Designing a nanobody against an Arenicella PqqD family protein

An isoleucine on one of the target's helices lies at the heart of this site, where side chains from two nanobody loops meet. The target is a PqqD family protein from Arenicella. All structures and binding effects here are computed predictions, not laboratory measurements.

Target sequence: MDTSKRYQQAPDCLLEDMDGDLLLYNPATATTLQLNGPSAIIWQLLNEQHSVAEIIAALQEAYPDQAAQIETDVLQAVSDFVAQSVIEVVPPEAVTSG

Starting nanobody: QVKLEESGGGLVQAGRSLRLSCAASEHTSSFSIMGWFRQAPGKERESVAVILSTGSDTSYADSVKGRFTISRDNAKKTLYLQMNSLKPEDTAVYYCAAFYYDRTRSVSWGQGTQVTVSS

The predicted pose of the binder on its target:
């Protein structure tokens, strides 16, 4: 996976709490995904402001004793979220002027 | 388990401002990801804003961008939400949330603070 890419949450997706369960709902596809702690964190960070590499680095800084697992988690989560249409890649021209 | 306590809610006129605070009372400051959610009557609890422990990485719901600002002070173990240009549609119970990078732990929620915006 090219970790220099940035993703954003697909339009109208909602992260909701229902009795302690975190549910990600995409009304366009009628998809509901149950998220655990790590995947909910990762999805919230995929808001076009950060590349995948930056998200990995930020989480590794916060949780250094899980650094290897974090890289695996983020790569897997991004792949799963793309497959479920809850995130979209951000075009480089629109956001990568730096 | 961290305990979260919101304060600063109340009744406020549309167009005015309000600042919410969330004090974390246990296992604080090391929490890397915190946020604010809100629940209007008859709706699900929805994300409003999220902030990383570094304080520089934030995310906002589209409905509050440009009006609300999330911030945190790790030394004081406190999360803030500055709410400007309030609208009646912002009326909700506002909850502080602490996320943990741990598959076995649920999100920690505060008890909520009511914000009511009158026209």

Residues are numbered sequentially along each chain, without an antibody scheme. Every edit is made to the binder, and each trial builds on the running best, initially the starting nanobody.

Problem: In CDR3, Phe99 touches target Leu22, Ala40, Ile41 and Gln44, while Tyr101 sits among target Pro38, Ile41, Tyr63 and Ile70 and hydrogen-bonds to Asp73. In CDR2, Asp57 grazes target His50 and Thr58 has no steady partner. Do D57S, T58N, F99W and Y101L together affect binding?

Solution: Yes, predicted binding weakens greatly. No reliable pose emerges, and no single edit can be blamed.

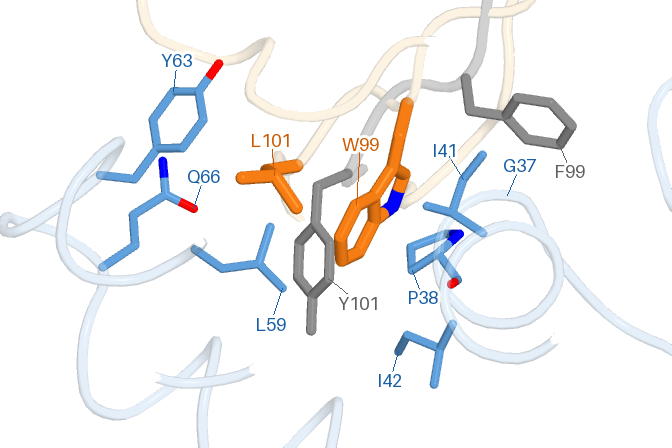
Y101L and F99W near target Pro38, Ile41 and Tyr63, with old side chains gray, new ones orange and target residues blue. Dashes in these pictures mark polar contacts in a single prediction; only those that persist from model to model count as bonds in the text.

Problem: Ser59 in CDR2 hydrogen-bonds to target Asn47. Would the nanobody bind better or worse after S59Y?

Solution: Worse, by prediction. The tyrosine touches target Leu45, Asn47 and Gln49 and hydrogen-bonds to His50 instead. Despite those added contacts, a small side chain may fit this polar spot better.

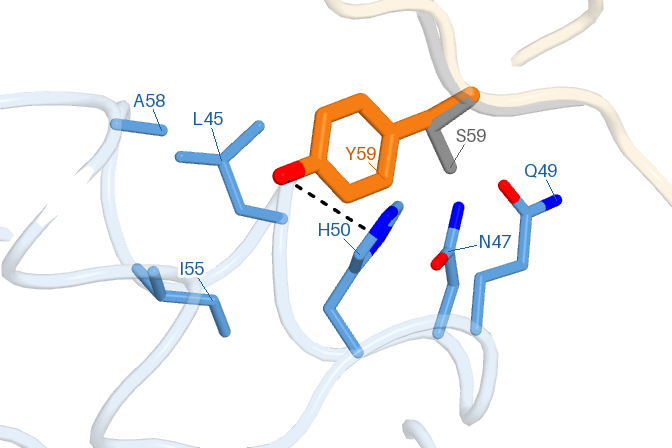
S59Y near target Asn47 and His50, with the old binder laid onto the new pose.

Problem: Asp102 in CDR3 only brushes target Gly37 and Pro38. Which way does binding move with D102E?

Solution: Sharply downward, as modelled. The binder can no longer be placed reliably, which the faint original contacts do not explain.

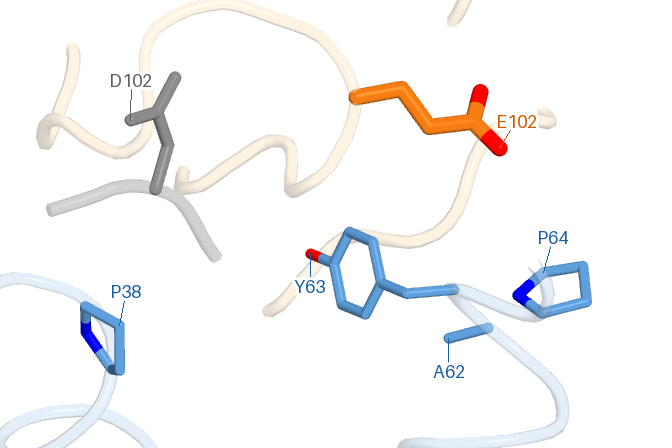
D102E near target Pro38 and Tyr63, laid onto the earlier design's pose.

Problem: Tyr101 lies against target Pro38, Ile41, Tyr63 and Ile70 and hydrogen-bonds to Asp73. Would Y101I be worth keeping?

Solution: No, predicted binding declines steeply, leaving no dependable pose. Isoleucine is hydrophobic but probably cannot replace the ring's broad surface and the hydroxyl's hydrogen bond.

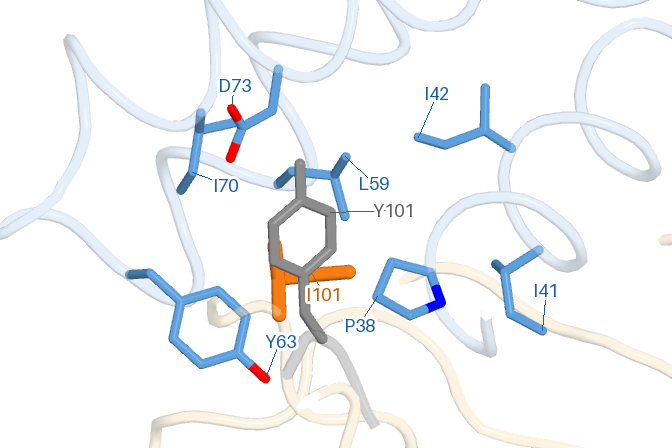
Y101I among target Pro38, Ile41, Ile70 and Asp73.

Problem: D102F replaces the aspartate that skims target Gly37 and Pro38. Is that any concern for binding?

Solution: No, binding is predicted to stay about the same, and the edit is not adopted. Phenylalanine reaches target Tyr63 and Gln66 without clear benefit. The negative charge here appears dispensable.

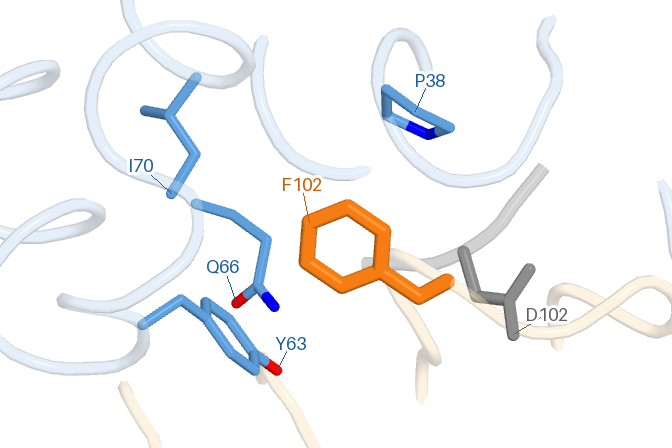
D102F beside target Tyr63 and Gln66.

Problem: Asp57 in CDR2 scarcely reaches target His50. Does D57I do anything to binding?

Solution: Yes, it greatly strengthens predicted binding and joins the running best. Ile57 nestles against target Leu45, His50, Ile55 and Ala58. This largely nonpolar patch probably welcomes a hydrocarbon side chain, whereas burying a carboxylate would be costly.

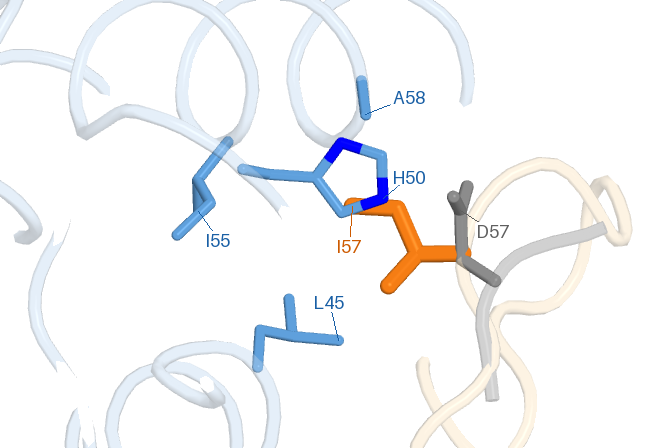
D57I with target Leu45, His50, Ile55 and Ala58.

Problem: Thr58 in CDR2 now grazes target Gln49. Would binding be better or worse after T58L?

Solution: Much worse, the prediction says. Leu58 meets target Leu45, and its backbone hydrogen-bonds to target His50. The pose shifts, however, and the loss of contacts such as binder Val50 against target Gln44 may outweigh the gains.

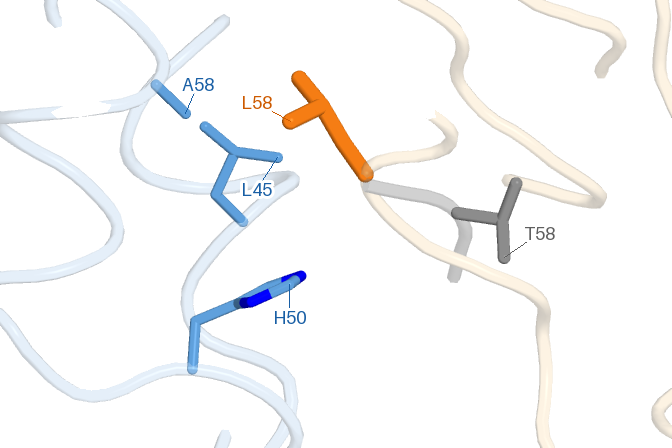
T58L near target Leu45 and His50.

Problem: Ile33 in CDR1 rests on target Ile41 and Leu45. Where does I33T take binding?

Solution: Nowhere much; the prediction stays flat, so Ile33 remains. Threonine keeps target Ile41, loses Leu45 and hydrogen-bonds to Tyr63, plausibly an even trade of packing for polar contact.

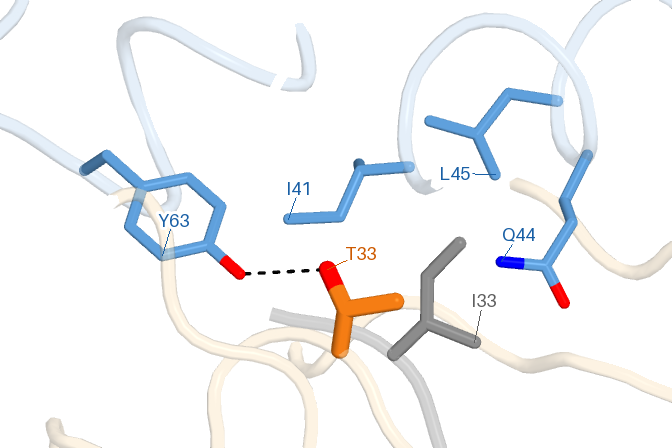
I33T near target Ile41, Leu45 and Tyr63.

Problem: Ser29 in CDR1 brushes target Tyr63, and Ser56 in CDR2 brushes target His50 and Ala58. Ile57 covers the target's Leu45 patch, while Phe99 touches target Leu15, Ala40, Ile41 and Gln44. Would S29P, S56F, I57V and F99Y be worth keeping together?

Solution: No, modelled binding falls heavily. Pro29 and Val57 lack steady contacts, and Phe56 takes over much of the patch. Tyr99 keeps target Ile41 and hydrogen-bonds to Gln44. The individual effects cannot be separated.

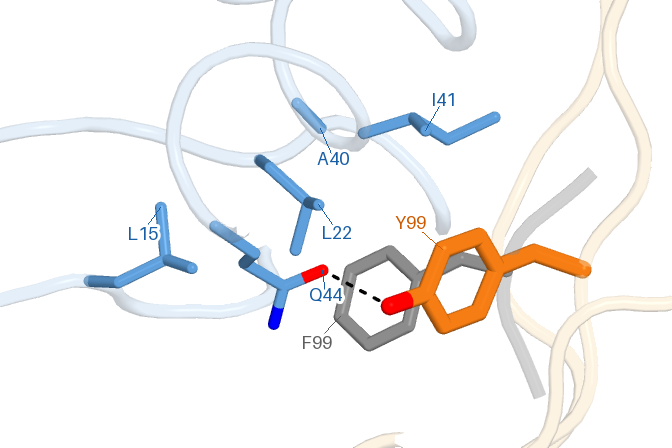
F99Y near target Leu15, Ile41 and Gln44.

Problem: Y101Q replaces the tyrosine contacting target Pro38, Ile41, Ile70 and Asp73. Is that any concern for binding?

Solution: Yes, binding is predicted to worsen greatly. Glutamine touches target Tyr63 and hydrogen-bonds to Gln66, abandoning those earlier partners. Polarity alone seems no better a substitute for tyrosine than hydrophobicity alone.

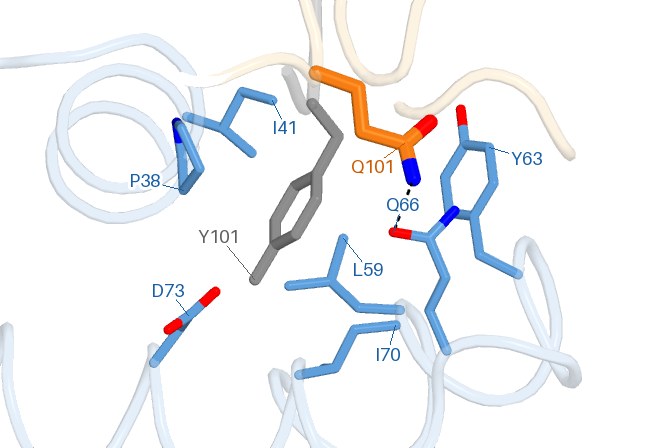
Y101Q among target Tyr63, Gln66 and Asp73.

Problem: Tyr100 in CDR3 lightly touches target Gly37, Pro38 and Ile41. Does Y100R change binding at all?

Solution: Yes, it weakens computed binding. Arginine still only grazes target Gly37 and Ile41, so direct contacts offer little explanation.

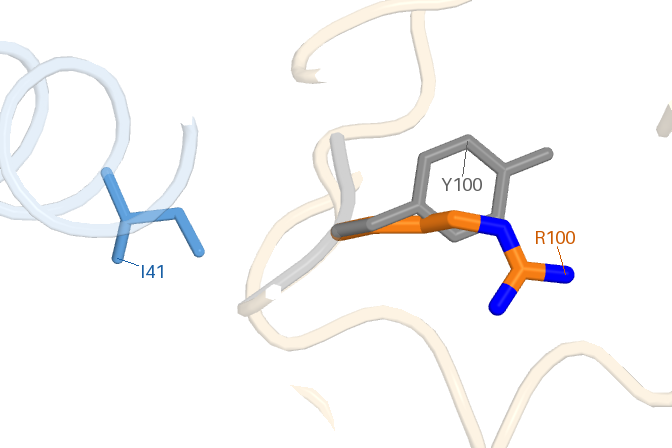
Y100R near target Ile41.

Problem: Ser32 in CDR1 contacts target Ile41 and Tyr63, and Ser59 meets target Asn47. Phe99 lies on target Ile41 and its neighbours, while Asp102 skims target Gly37 and Pro38. Would binding be better or worse after S32T, S59L, F99I and D102G?

Solution: Far worse, as predicted. With no trustworthy pose and several edits at once, the cause stays open.

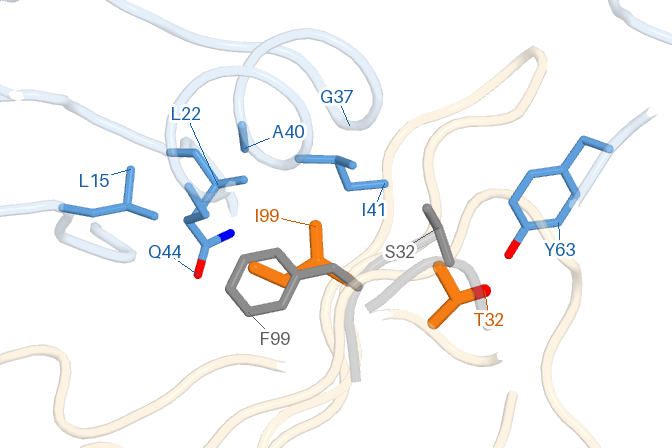
F99I and S32T near target Ile41, Gln44 and Tyr63, laid onto the earlier design's pose.

Problem: In CDR1, the backbones of Phe31 and Ser32 hydrogen-bond to target Tyr63, and Ile33 touches target Ile41 and Leu45. Ile57 covers the target's Leu45 patch. Which way does binding move with F31Y, S32I, I33V and I57S?

Solution: Predicted binding stays roughly level, and the running best stands. Tyr31 has no steady contact, Ile32 meets target Leu59, Ala62 and Tyr63, and Val33 meets target Ile41 and Gln44. Ser57 hydrogen-bonds to target Asn47 and Gln49. These contacts, with new framework backbone bonds to target Leu15 and Asp17, may offset losing Ile57.

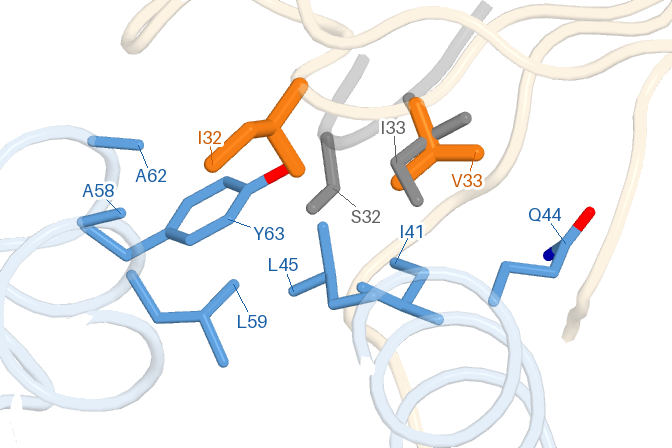
S32I and I33V near target Ile41, Leu59 and Tyr63.

Problem: Y100N replaces the tyrosine that brushes target Gly37, Pro38 and Ile41. Would it be worth keeping?

Solution: No, expected binding declines. Asparagine finds no steady target partner. Since arginine also fares poorly, the tyrosine may help shape CDR3, though the contacts do not establish this.

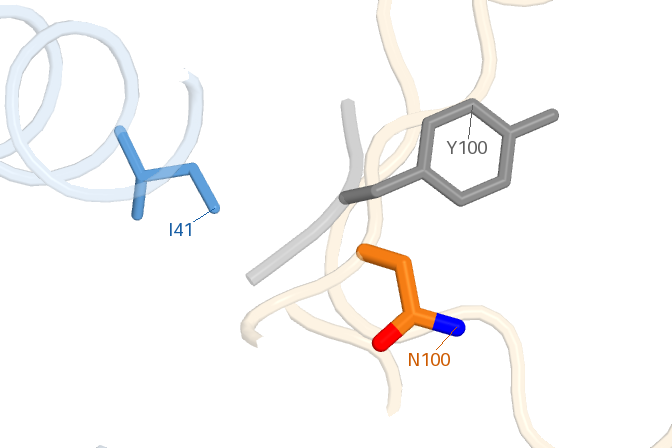
Y100N near target Ile41.

Problem: V107H replaces a CDR3 valine that grazes target Asp17 and Leu22. Is that any concern for binding?

Solution: No, it leaves predicted binding about the same and is not adopted. Histidine hydrogen-bonds to target Asp17 and touches Gly20 and Leu22. Binder Phe99 meanwhile loses target Leu15 and Ala40, perhaps cancelling the gain.

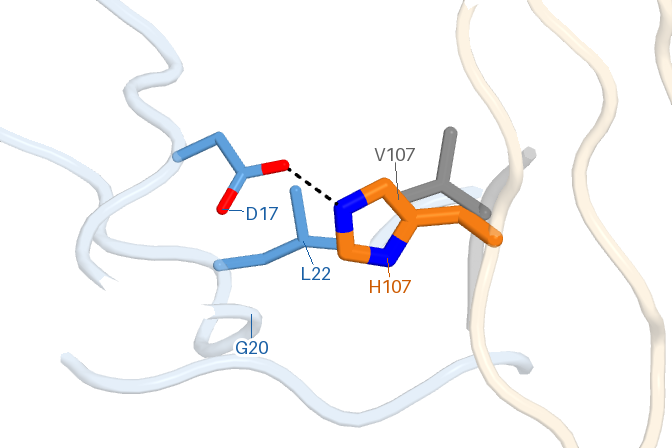
V107H with target Asp17, Gly20 and Leu22.

Problem: Ile33 touches target Ile41 and Leu45, and Ser53 in CDR2 skims target Ala62 and Tyr63. In CDR3, Phe99 contacts target Leu15, Ala40, Ile41 and Gln44, and Ser106 meets target Leu22. Do I33V, S53P, F99L and S106P together affect binding?

Solution: Yes, they strengthen predicted binding, and all enter the running best. Val33 and Leu99 rest on target Ile41, Pro53 settles against target Ala62 and Tyr63, and Pro106 keeps target Leu22. The prolines may stiffen their loops, but no edit can be credited alone.

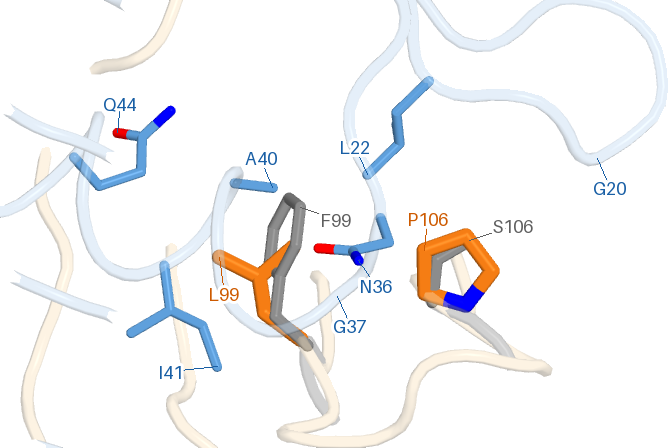
F99L and S106P near target Leu22 and Ile41.

Problem: Ile57 now rests only on target His50 and Ala58. Would the nanobody bind better or worse after I57M?

Solution: Better, by prediction, and the edit is carried forward. Met57 keeps both partners and adds target Leu45, Glu54 and Ile55. Its longer, flexible side chain probably spans the patch more fully in this pose.

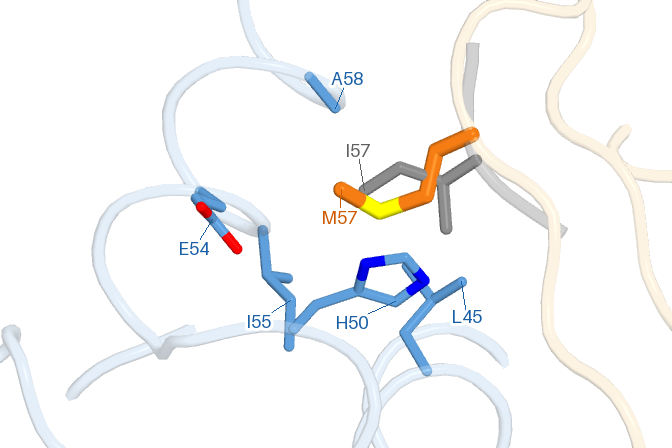
I57M with target Leu45, His50, Glu54, Ile55 and Ala58.

Problem: Ser32 now only brushes target Tyr63. Which direction does binding take with S32D?

Solution: Downward, as modelled, so serine stays. Aspartate also just grazes target Tyr63, while binder Asp102 loses a backbone bond to target Gly37 and binder Arg103 leaves target Pro38. The added charge may disturb CDR3 indirectly.

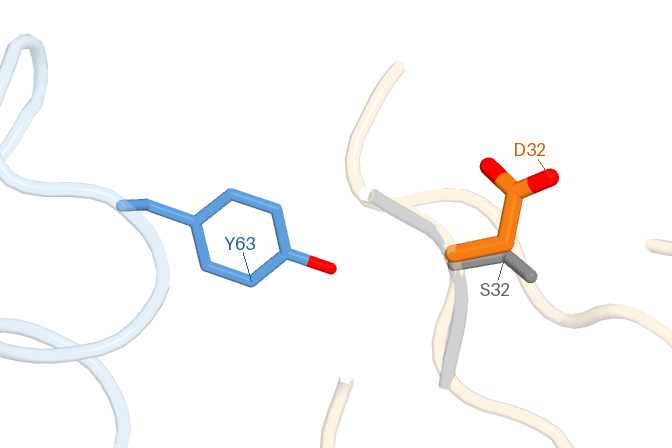
S32D beside target Tyr63.

The overall best design carries I33V, S53P, D57M, F99L and S106P. It is predicted to bind far better than the start, with a confidently modelled interface.

Final nanobody: QVKLEESGGGLVQAGRSLRLSCAASEHTSSFSVMGWFRQAPGKERESVAVILPTGSMTSYADSVKGRFTISRDNAKKTLYLQMNSLKPEDTAVYYCAALYYDRTRPVSWGQGTQVTVSS

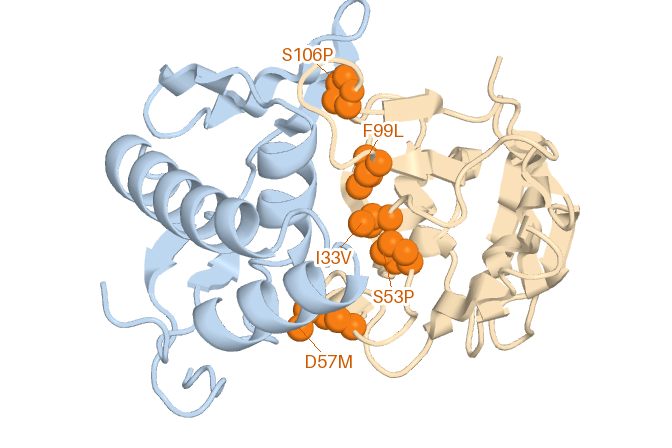
The whole final complex, with the target pale blue, the binder pale orange and side chains that differ from the start as orange spheres.

The predictions favor tyrosine at binder position 101, with its ring among target Pro38, Ile41, Tyr63 and Ile70 and a hydrogen bond to Asp73. They also favor a sizeable hydrophobic side chain at binder position 57, methionine in the final setting, over target Leu45, His50, Ile55 and Ala58. Nonpolar Val33 and Leu99 cover target Ile41, though they and the prolines at 53 and 106 are supported only as a group.

The predictions further favor keeping the binder's small, polar Ser32, Thr58 and Ser59 and its aromatic Tyr100. They argue against replacing Tyr101, adding bulk at 58 or 59, placing aspartate at 32 or placing glutamate at 102. Extra contacts alone do not ensure better predicted binding, and a residue that hardly meets the target is not necessarily free to change.